Target, a DinB family protein from Dinghuibacter: MNNLINDIRDTAAALQEALSAFDPESFNVVPYAGSWTAGQVTDHLVKAGGVTRILHGRTVPTQRRPDEKVEMLRHIFLDFNAKMKAPDFIVPGDGPFVFSEQIATLTDIWGGIAESSRTLDPTLTCADMELPVFGLLTRLEWISFYMVHTQRHIHQLHRIQTALRRRAVHS

Starting binder: FDLDSLEESLERFFSGFFGDGDDDDDDSEEAREQIESILRRFRELEDSGDEQEAIRFVIQVLMFM

The predicted pose of the binder on its target:
């Protein structure tokens, strides 16, 4: 439990730090052909923030170790050597995105996750939704999924920022 | 793995995170088209009998949503 609360704080802080490398203009710049903008990455992070609805949905008692699936989630999603290119038919939102609004929305989402981790029983199974491949998850496992998903996108934001800096040097 | 059950969970999951909303929104129509494309690709992999590739495809979708 203490590790979960610390991990939530650390992931939220890492996201804010990664976003701090951008400004309202660079937020919407395509860094290279085929890449998303930082704004488009945040649009997907906002949509994936729908996990908060699942945390507040129906729950049932858990018939296994409540953190049983966390190791596999981390193993699969934190392998940054896996292919990083989105499938051709996963299309980002159009944008342009307002930098300050995306930051505020993500701050609210992460604040809600932190509050849920303090006020809701993290060991209960969320009954409203399965994660494909992984099945039904506990609250703590859904939060862990959102954390590793966010960590993948933090890695993506770092690559976008590096590419934008390289463009500035060579133009 | 039961691939029919995986297909259903994929559809429900993607619709819940990206397709939720009123049908008269342009963003909602784009989300439905993406869901249909994801499911079409999944069915192609299922029909070819390559269970591992179908599962890997779903994980790729989860990574980029």
């Amino acid at each position: 439990m203490n590790n979960l609360i610390n991990d939530i704080r650390d992931t939220a802080a890492a996201l804010q730090e990664a976003l701090s490398a951008f400004d309202p203009e660079s937020f919407n710049v395509v860094p290279y052909a085929g890449s998303w903008t930082a704004g488009q990455v945040t649009d997907h992070l906002v949509k994936a923030g729908g996990v908060t609805r699942i945390l507040h949905g129906r729950t049932v008692p858990t018939q296994r170790r409540p953190d049983e699936k966390v190791e596999m989630l981390r193993h699969i999603f934190l392998d940054f050597n896996a292919k990083m290119k989105a499938p051709d038919f996963i299309v980002p939102g159009d944008g342009p995105f307002v930098f300050s609004e995306q930051i505020a929305t993500l701050t609210d989402i992460w604040g809600g996750i932190a509050e849920s981790s303090r006020t809701l029983d993290p060991t209960l199974t969320c009954a409203d939704m399965e994660l494909p491949v992984f099945g039904l998850l506990t609250r703590l496992e859904w939060i862990s999924f959102y954390m590793v998903h966010t960590q993948r996108h933090i890695h993506q934001l770092h690559r976008i920022q590096t590419a934008l800096r390289r463009r500035a040097v060579h133009s | 793995f039961d691939l029919d059950s995986l297909e259903e969970s994929l559809e429900r999951f993607f619709s819940g995170f990206f397709g939720d909303g009123d049908d008269d929104d342009d963003d909602s129509e784009e989300a439905r088209e993406q869901i249909e494309s994801i499911l079409r690709r999944f069915r192609e992999l299922e029909d070819s009998g390559d269970e591992q590739e179908a599962i890997r495809f779903v994980i790729q979708v989860l990574m980029f949503m």

All structures and binding effects here are computed by a model, not measured.

## Mutant 1

Scored p.Phe1Pro/p.Arg12Lys/p.Phe13Lys in the binder. Verdict: a predicted loss. Phe13, on the binder's first helix, lies against target Met129, Leu131, Pro132, Trp142 and Phe145; lysine keeps only Met129 and Pro132. A charge probably suits this hydrophobic patch poorly, though Pro1 also leaves target Val133 and Lys12 leaves Met129.

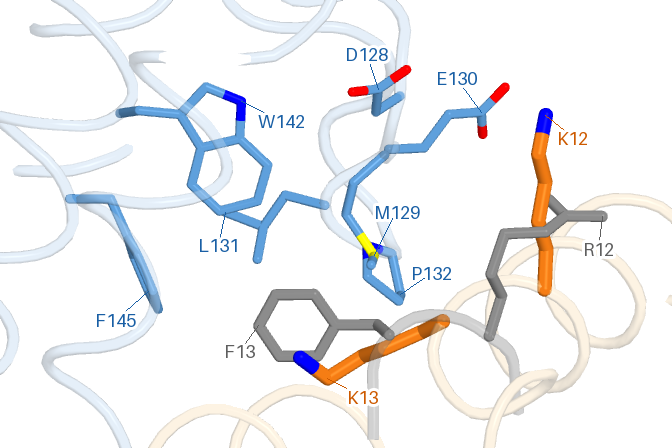
p.Phe13Lys/p.Arg12Lys, old side chains gray and new orange, with target Met129, Pro132, Trp142 and Phe145 in blue. The close-ups each come from a single predicted structure, whose polar contacts are dashed; the text goes by what most predictions agree on, which may be fewer bonds.

## Mutant 2

With p.Phe17Gly/p.Leu62Met/p.Phe64Gly included, the binder is expected to fall far below the baseline. Gly17 gives up packing against target Ala48, Gly50, Val51 and Ile54, and Gly64 against target Met84 through Pro87. Met62 shifts from target Phe77 toward Val133 and Phe134. The glycines remove nonpolar surface and may also loosen their helices.

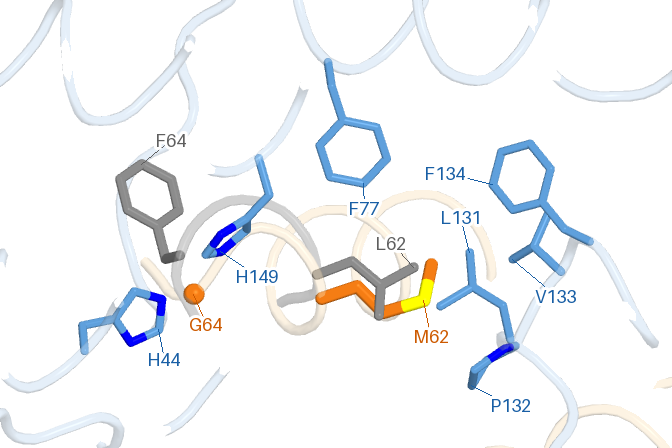
p.Leu62Met/p.Phe64Gly with target His44, Phe77 and Leu131 through Phe134.

## Mutant 3

My read on p.Phe18Glu/p.Ile55Val/p.Met63Glu: a loss in modelled affinity. Glu18 no longer rests on target Lys47, while Val55 settles against Val133. On the third helix, Glu63 gains a salt bridge to target Arg152 and backbone hydrogen bonds to nearby histidines, but abandons Ile76 and Phe77. These polar gains may not repay the lost hydrophobic packing.

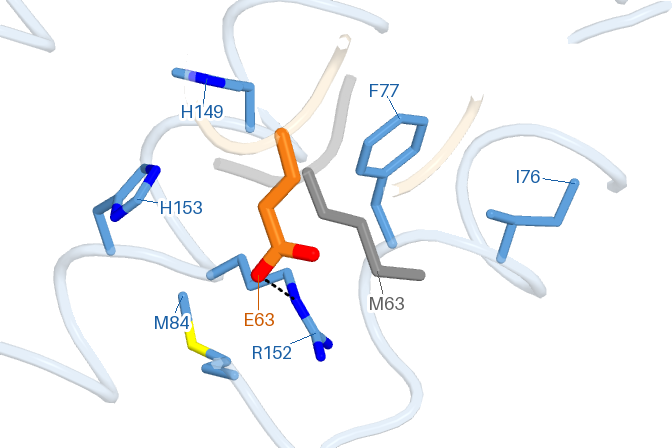
p.Met63Glu with target Ile76, Phe77 and Arg152.

## Mutant 4

Put simply, p.Phe1Asn/p.Ile38Trp/p.Ile59Met is predicted to make the binder stick far less tightly. Asn1 loses target Val133. Trp38, on the second helix, trades packing against target Phe89 for a hydrogen bond to its backbone and contact with Ile90. Met59 reaches target Phe77, Val133 and Phe134. Binder Phe13 and Leu62 both lose packing, so the new side chains may unsettle the wider fit.

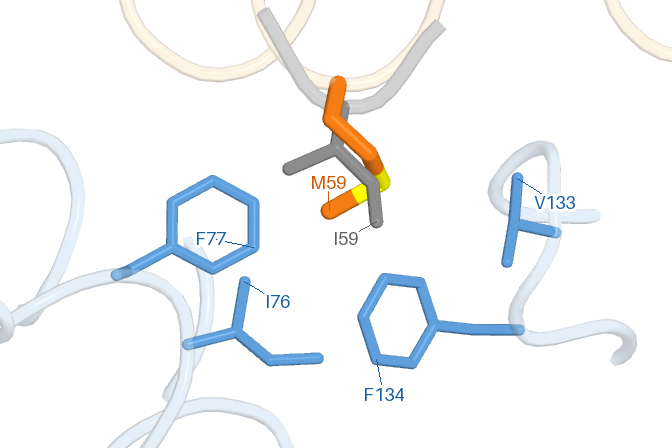
p.Ile59Met with target Ile76, Phe77, Val133 and Phe134.

## Mutant 5

Scored p.Phe13Leu/p.Phe17Tyr/p.Phe64Tyr. Verdict: a computed loss. Tyr17 makes backbone hydrogen bonds with target Val51 and Arg53, and Tyr64 bonds to the backbone of target Met84. Leu13, however, retains only target Met129, which suggests that being hydrophobic is not enough to cover this patch.

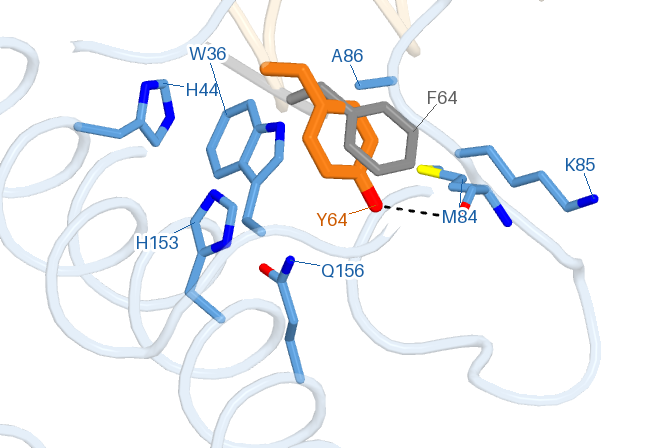
p.Phe64Tyr with target Trp36, Met84 and His153.

## Mutant 6

With p.Phe17Ile/p.Glu30Arg/p.Met63Lys included, the binder is predicted to outbind the baseline. On the second helix, Arg30 replaces a like-charge pairing with target Asp94 by a salt bridge, a plausible but unisolated source of the gain. Ile17 keeps target Ala48, Gly50 and Val51. Lys63 preserves methionine's packing and hydrogen-bonds to the backbone of target Ile76, despite the positive Arg152 nearby. All three mutations carry forward.

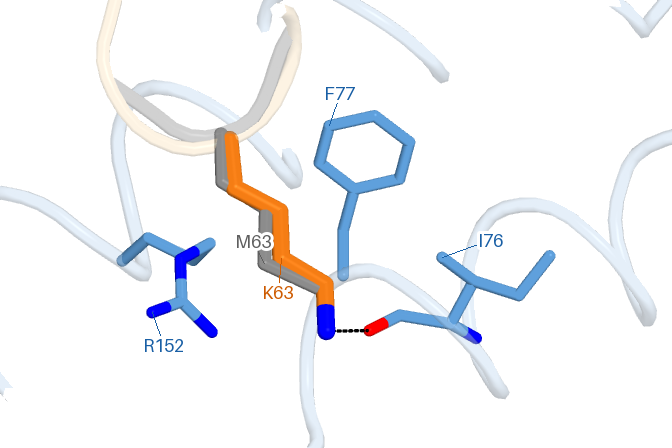
p.Met63Lys with target Ile76, Phe77 and Arg152.

## Mutant 7

My read on p.Gly16Phe/p.Asp23Pro/p.Phe64Ala: a gain in predicted affinity. Phe16 keeps a backbone hydrogen bond to target Arg53 and lays a ring against Arg53, Ile54 and Met129, probably burying surface that glycine leaves open. Ala64 makes a smaller footprint, on target Ala86 and Ile90, and loop residue Pro23 has no lasting contact. This mutant becomes the baseline.

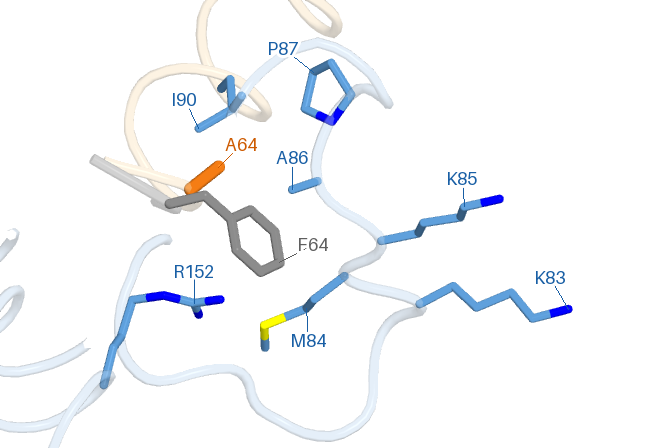
p.Phe64Ala with target Met84, Ala86, Pro87 and Ile90.

## Mutant 8

Put simply, p.Pro23Glu/p.Ser28Thr/p.Lys63Ala leaves the modelled binder sticking about as before. Binder positions 23 and 28 stay out of contact. Ala63 loses target Ile76 but touches Phe77, Met84 and Arg152, so lysine's hydrogen bond appears dispensable. The baseline stays.

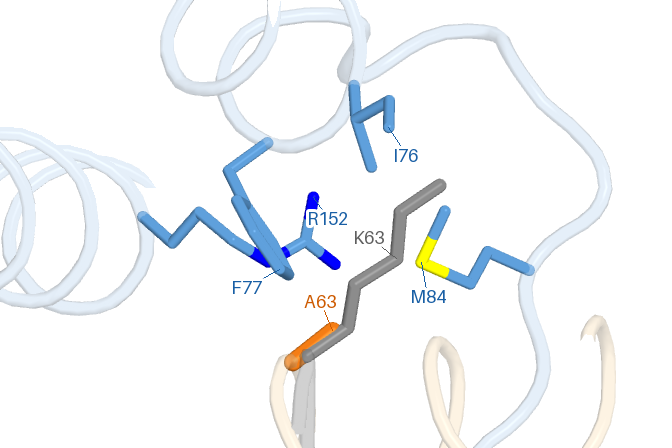
p.Lys63Ala with target Ile76, Phe77, Met84 and Arg152.

## Mutant 9

Scored p.Phe16Leu/p.Ile17Tyr/p.Phe57Tyr. Verdict: a predicted loss. Leu16 keeps its packing partners but drops the backbone hydrogen bond to target Arg53. Tyr17 exchanges target Val51 for a hydrogen bond to His149, and Tyr57 holds target Phe89 but loses Pro87. A large polar ring may fit poorly at binder position 17.

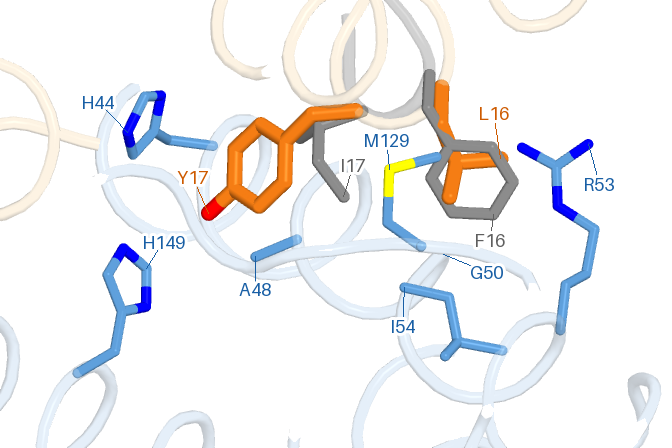
p.Phe16Leu/p.Ile17Tyr with target Ala48, Arg53, Ile54 and His149.

## Mutant 10

With p.Ser9Gly/p.Leu10Met/p.Ile55Val included, the binder is expected to track the baseline closely. Met10 still meets target Pro132 and Val55 still meets Val133, while Gly9 only grazes Pro132. These spots along the target loop seem to tolerate similar nonpolar side chains. None of the mutations is kept.

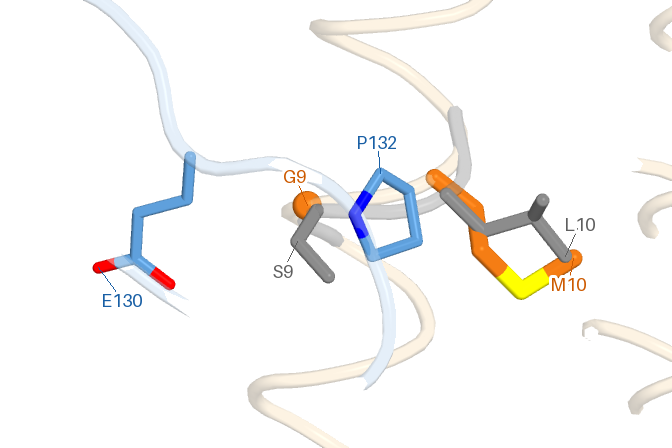
p.Ser9Gly/p.Leu10Met with target Glu130 and Pro132.

## Mutant 11

My read on p.Ile17Trp/p.Asp20His/p.Ile59Lys: a loss in computed affinity. Trp17 leaves target Val51 for Phe145 and His149, and binder Phe13 also loses Val51, perhaps through crowding. In the loop, His20 reduces a salt bridge with target Arg53 to a hydrogen bond. Lys59 brings a charge beside the target's nonpolar Ile76 and Val133.

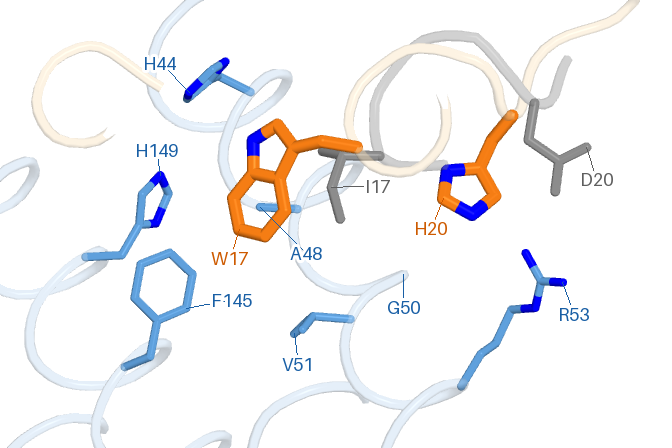
p.Ile17Trp/p.Asp20His with target Val51, Arg53, Phe145 and His149.

## Mutant 12

Put simply, p.Arg12Ile/p.Arg30Ile/p.Phe57Arg is predicted to make binding far weaker. The mutant cannot be placed reliably on the target, so its contacts are unknown. In the baseline, Arg12 hydrogen-bonds to the backbone of target Asp128, Arg30 pairs with target Asp94, and Phe57 rests on target Pro87 and Phe89. Each mutation removes the chemistry behind one of these interactions.

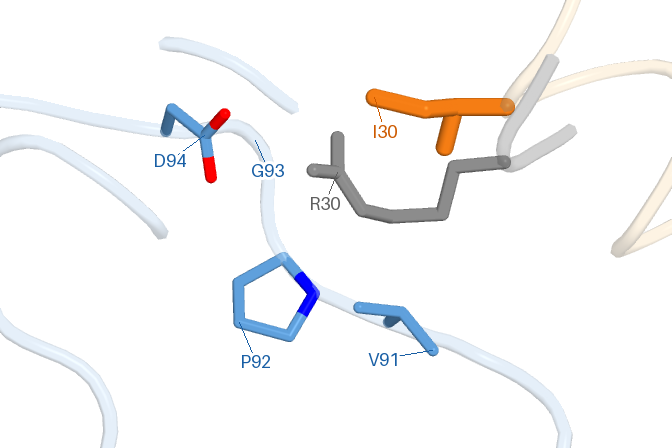
p.Arg30Ile with target Val91 through Asp94.

## Mutant 13

Scored p.Phe1Met/p.Gln34Asp/p.Glu46Lys. Verdict: a predicted gain. At the binder's amino terminus, Met1 settles on target Val133, which phenylalanine only brushes in the baseline. Asp34 keeps a hydrogen bond to the backbone of target Val91 but sheds glutamine's packing, and Lys46 makes no consistent contact. The contacts do not clearly explain the improvement. All three mutations enter the baseline.

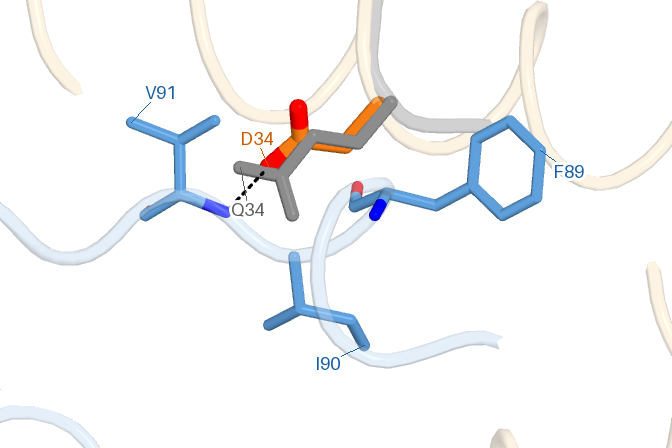
p.Gln34Asp with target Phe89, Ile90 and Val91.

## Mutant 14

With p.Asp27His/p.Val58Met/p.Ala64Gln included, the binder is expected to underperform the baseline. Gln64 hydrogen-bonds to the backbone of target Pro87 and Phe89, Met58 adds target Pro132, and His27 skims target Lys47. Binder Ile55 and Ile59 both lose target Val133, however, so the longer side chains may displace the third helix.

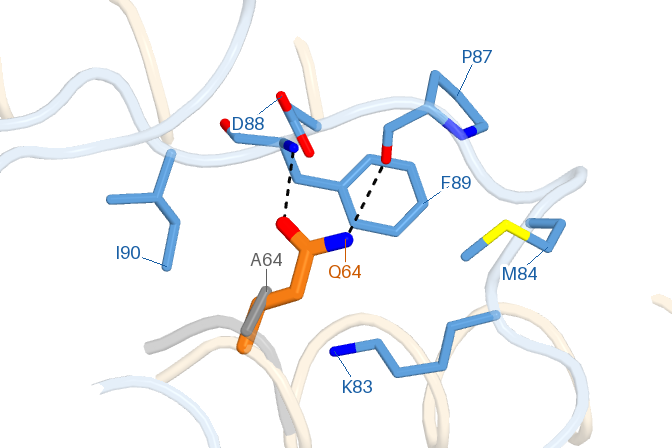
p.Ala64Gln with target Pro87, Asp88 and Phe89.

## Mutant 15

My read on p.Ser5Leu/p.Glu8Ile/p.Asp20Gly: no real difference in predicted affinity. Binder positions 5 and 8 do not engage the target before or after, so the added hydrophobic groups presumably bury nothing there. Asp20 only grazes target Arg53 in this baseline, leaving glycine little to lose. The mutations are dropped.

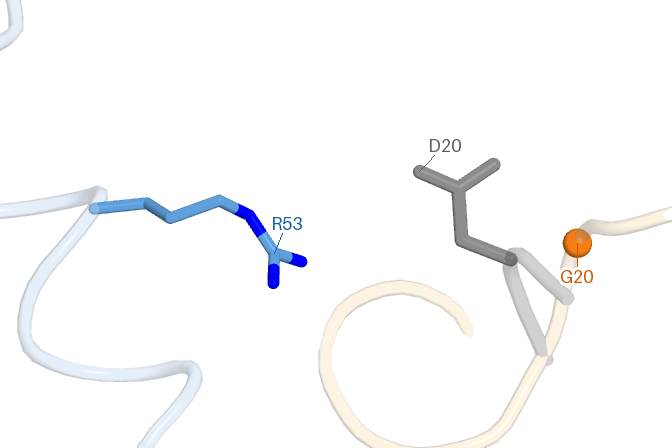
p.Asp20Gly with target Arg53.

## Mutant 16

Put simply, p.Phe13Trp/p.Gln60Tyr/p.Lys63Asp makes the modelled binder stick far less tightly. Trp13 keeps most of its patch but misses target Phe145, while Tyr60 stays on target Met84. Asp63 forms a salt bridge with target Arg152 and loses Ile76, echoing Glu63. An oversized ring, an acid beside nonpolar residues, or both could be responsible.

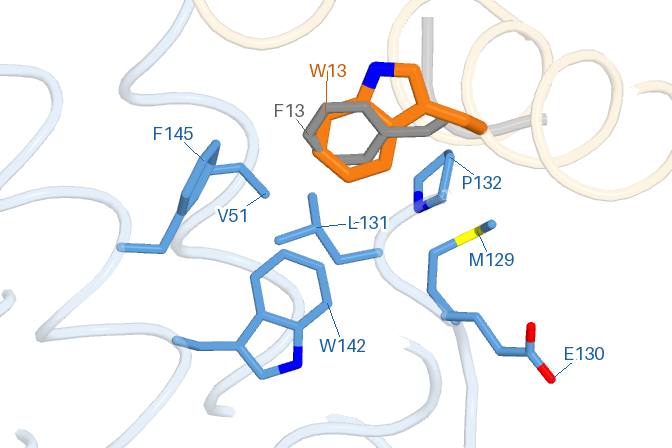
p.Phe13Trp with target Val51, Met129, Trp142 and Phe145.

## Mutant 17

Scored p.Ser9Thr/p.Arg30Lys/p.Leu62Ser. Verdict: a computed loss. Leu62 spans target Phe77, Leu131, Pro132 and Phe134, whereas serine reaches only Phe77, probably leaving a hydrophobic hollow underfilled. Lys30 keeps the salt bridge to target Asp94 but loses Val91. Thr9 gains packing against target Glu130 and Pro132, apparently too little to compensate.

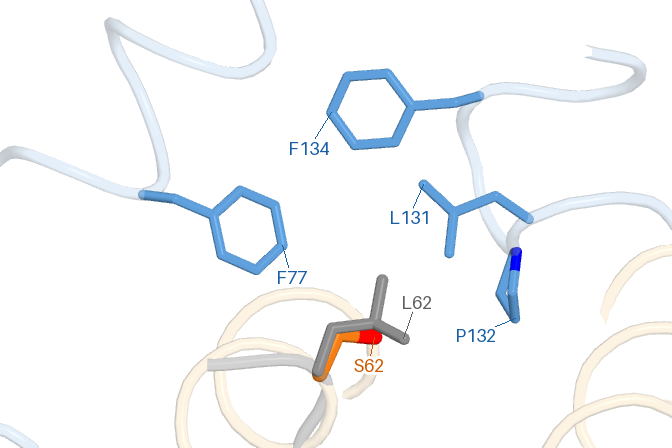
p.Leu62Ser with target Phe77, Leu131, Pro132 and Phe134.

## Final design and target preferences

The best design is mutant 13, which also carries the mutations of mutants 6 and 7 and is predicted to bind far better than the start.

Final binder: MDLDSLEESLERFFSFIFGDGDPDDDDSERAREDIESILRRFRELKDSGDEQEAIRFVIQVLKAM

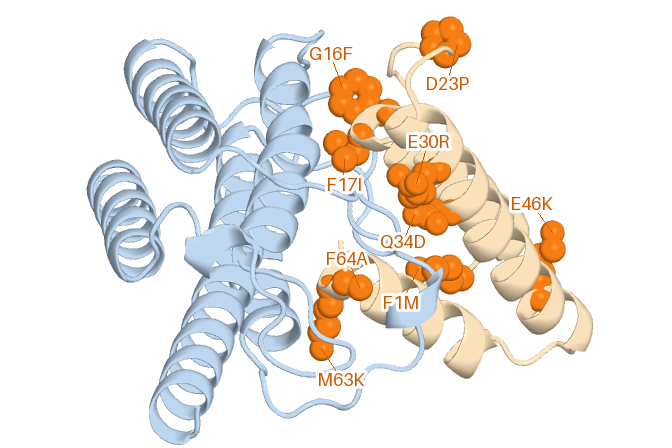
The final complex, target pale blue and binder pale orange, with side chains that differ from the start as orange spheres.

Mutations always come in groups here, so preferences at single positions are inferences. The predictions favor a hydrophobic center, with binder Phe13 reaching target Trp142 and Phe145, and binder Leu62 between target Phe77 and the loop around Pro132. Nonpolar side chains at binder positions 1, 6, 10, 55, 58 and 59 line that loop. Beside these, they favor binder Phe16 on target Arg53, Ile54 and Met129, a compact Ile17 on target Val51, Phe57 on target Phe89, and a small alanine at position 64.

The favored polar contacts are binder Arg30 with target Asp94 and binder Arg12 with the backbone of target Asp128. Binder position 63 accepts lysine or alanine.

In the binder, the predictions disfavor acids at 63 despite their salt bridge, replacements for Phe13, Phe57 or Leu62, glycine or tyrosine at 17 or 64, tryptophan at 17, and glutamine at 64. New hydrogen bonds generally fail to improve predicted binding when hydrophobic packing is lost alongside them.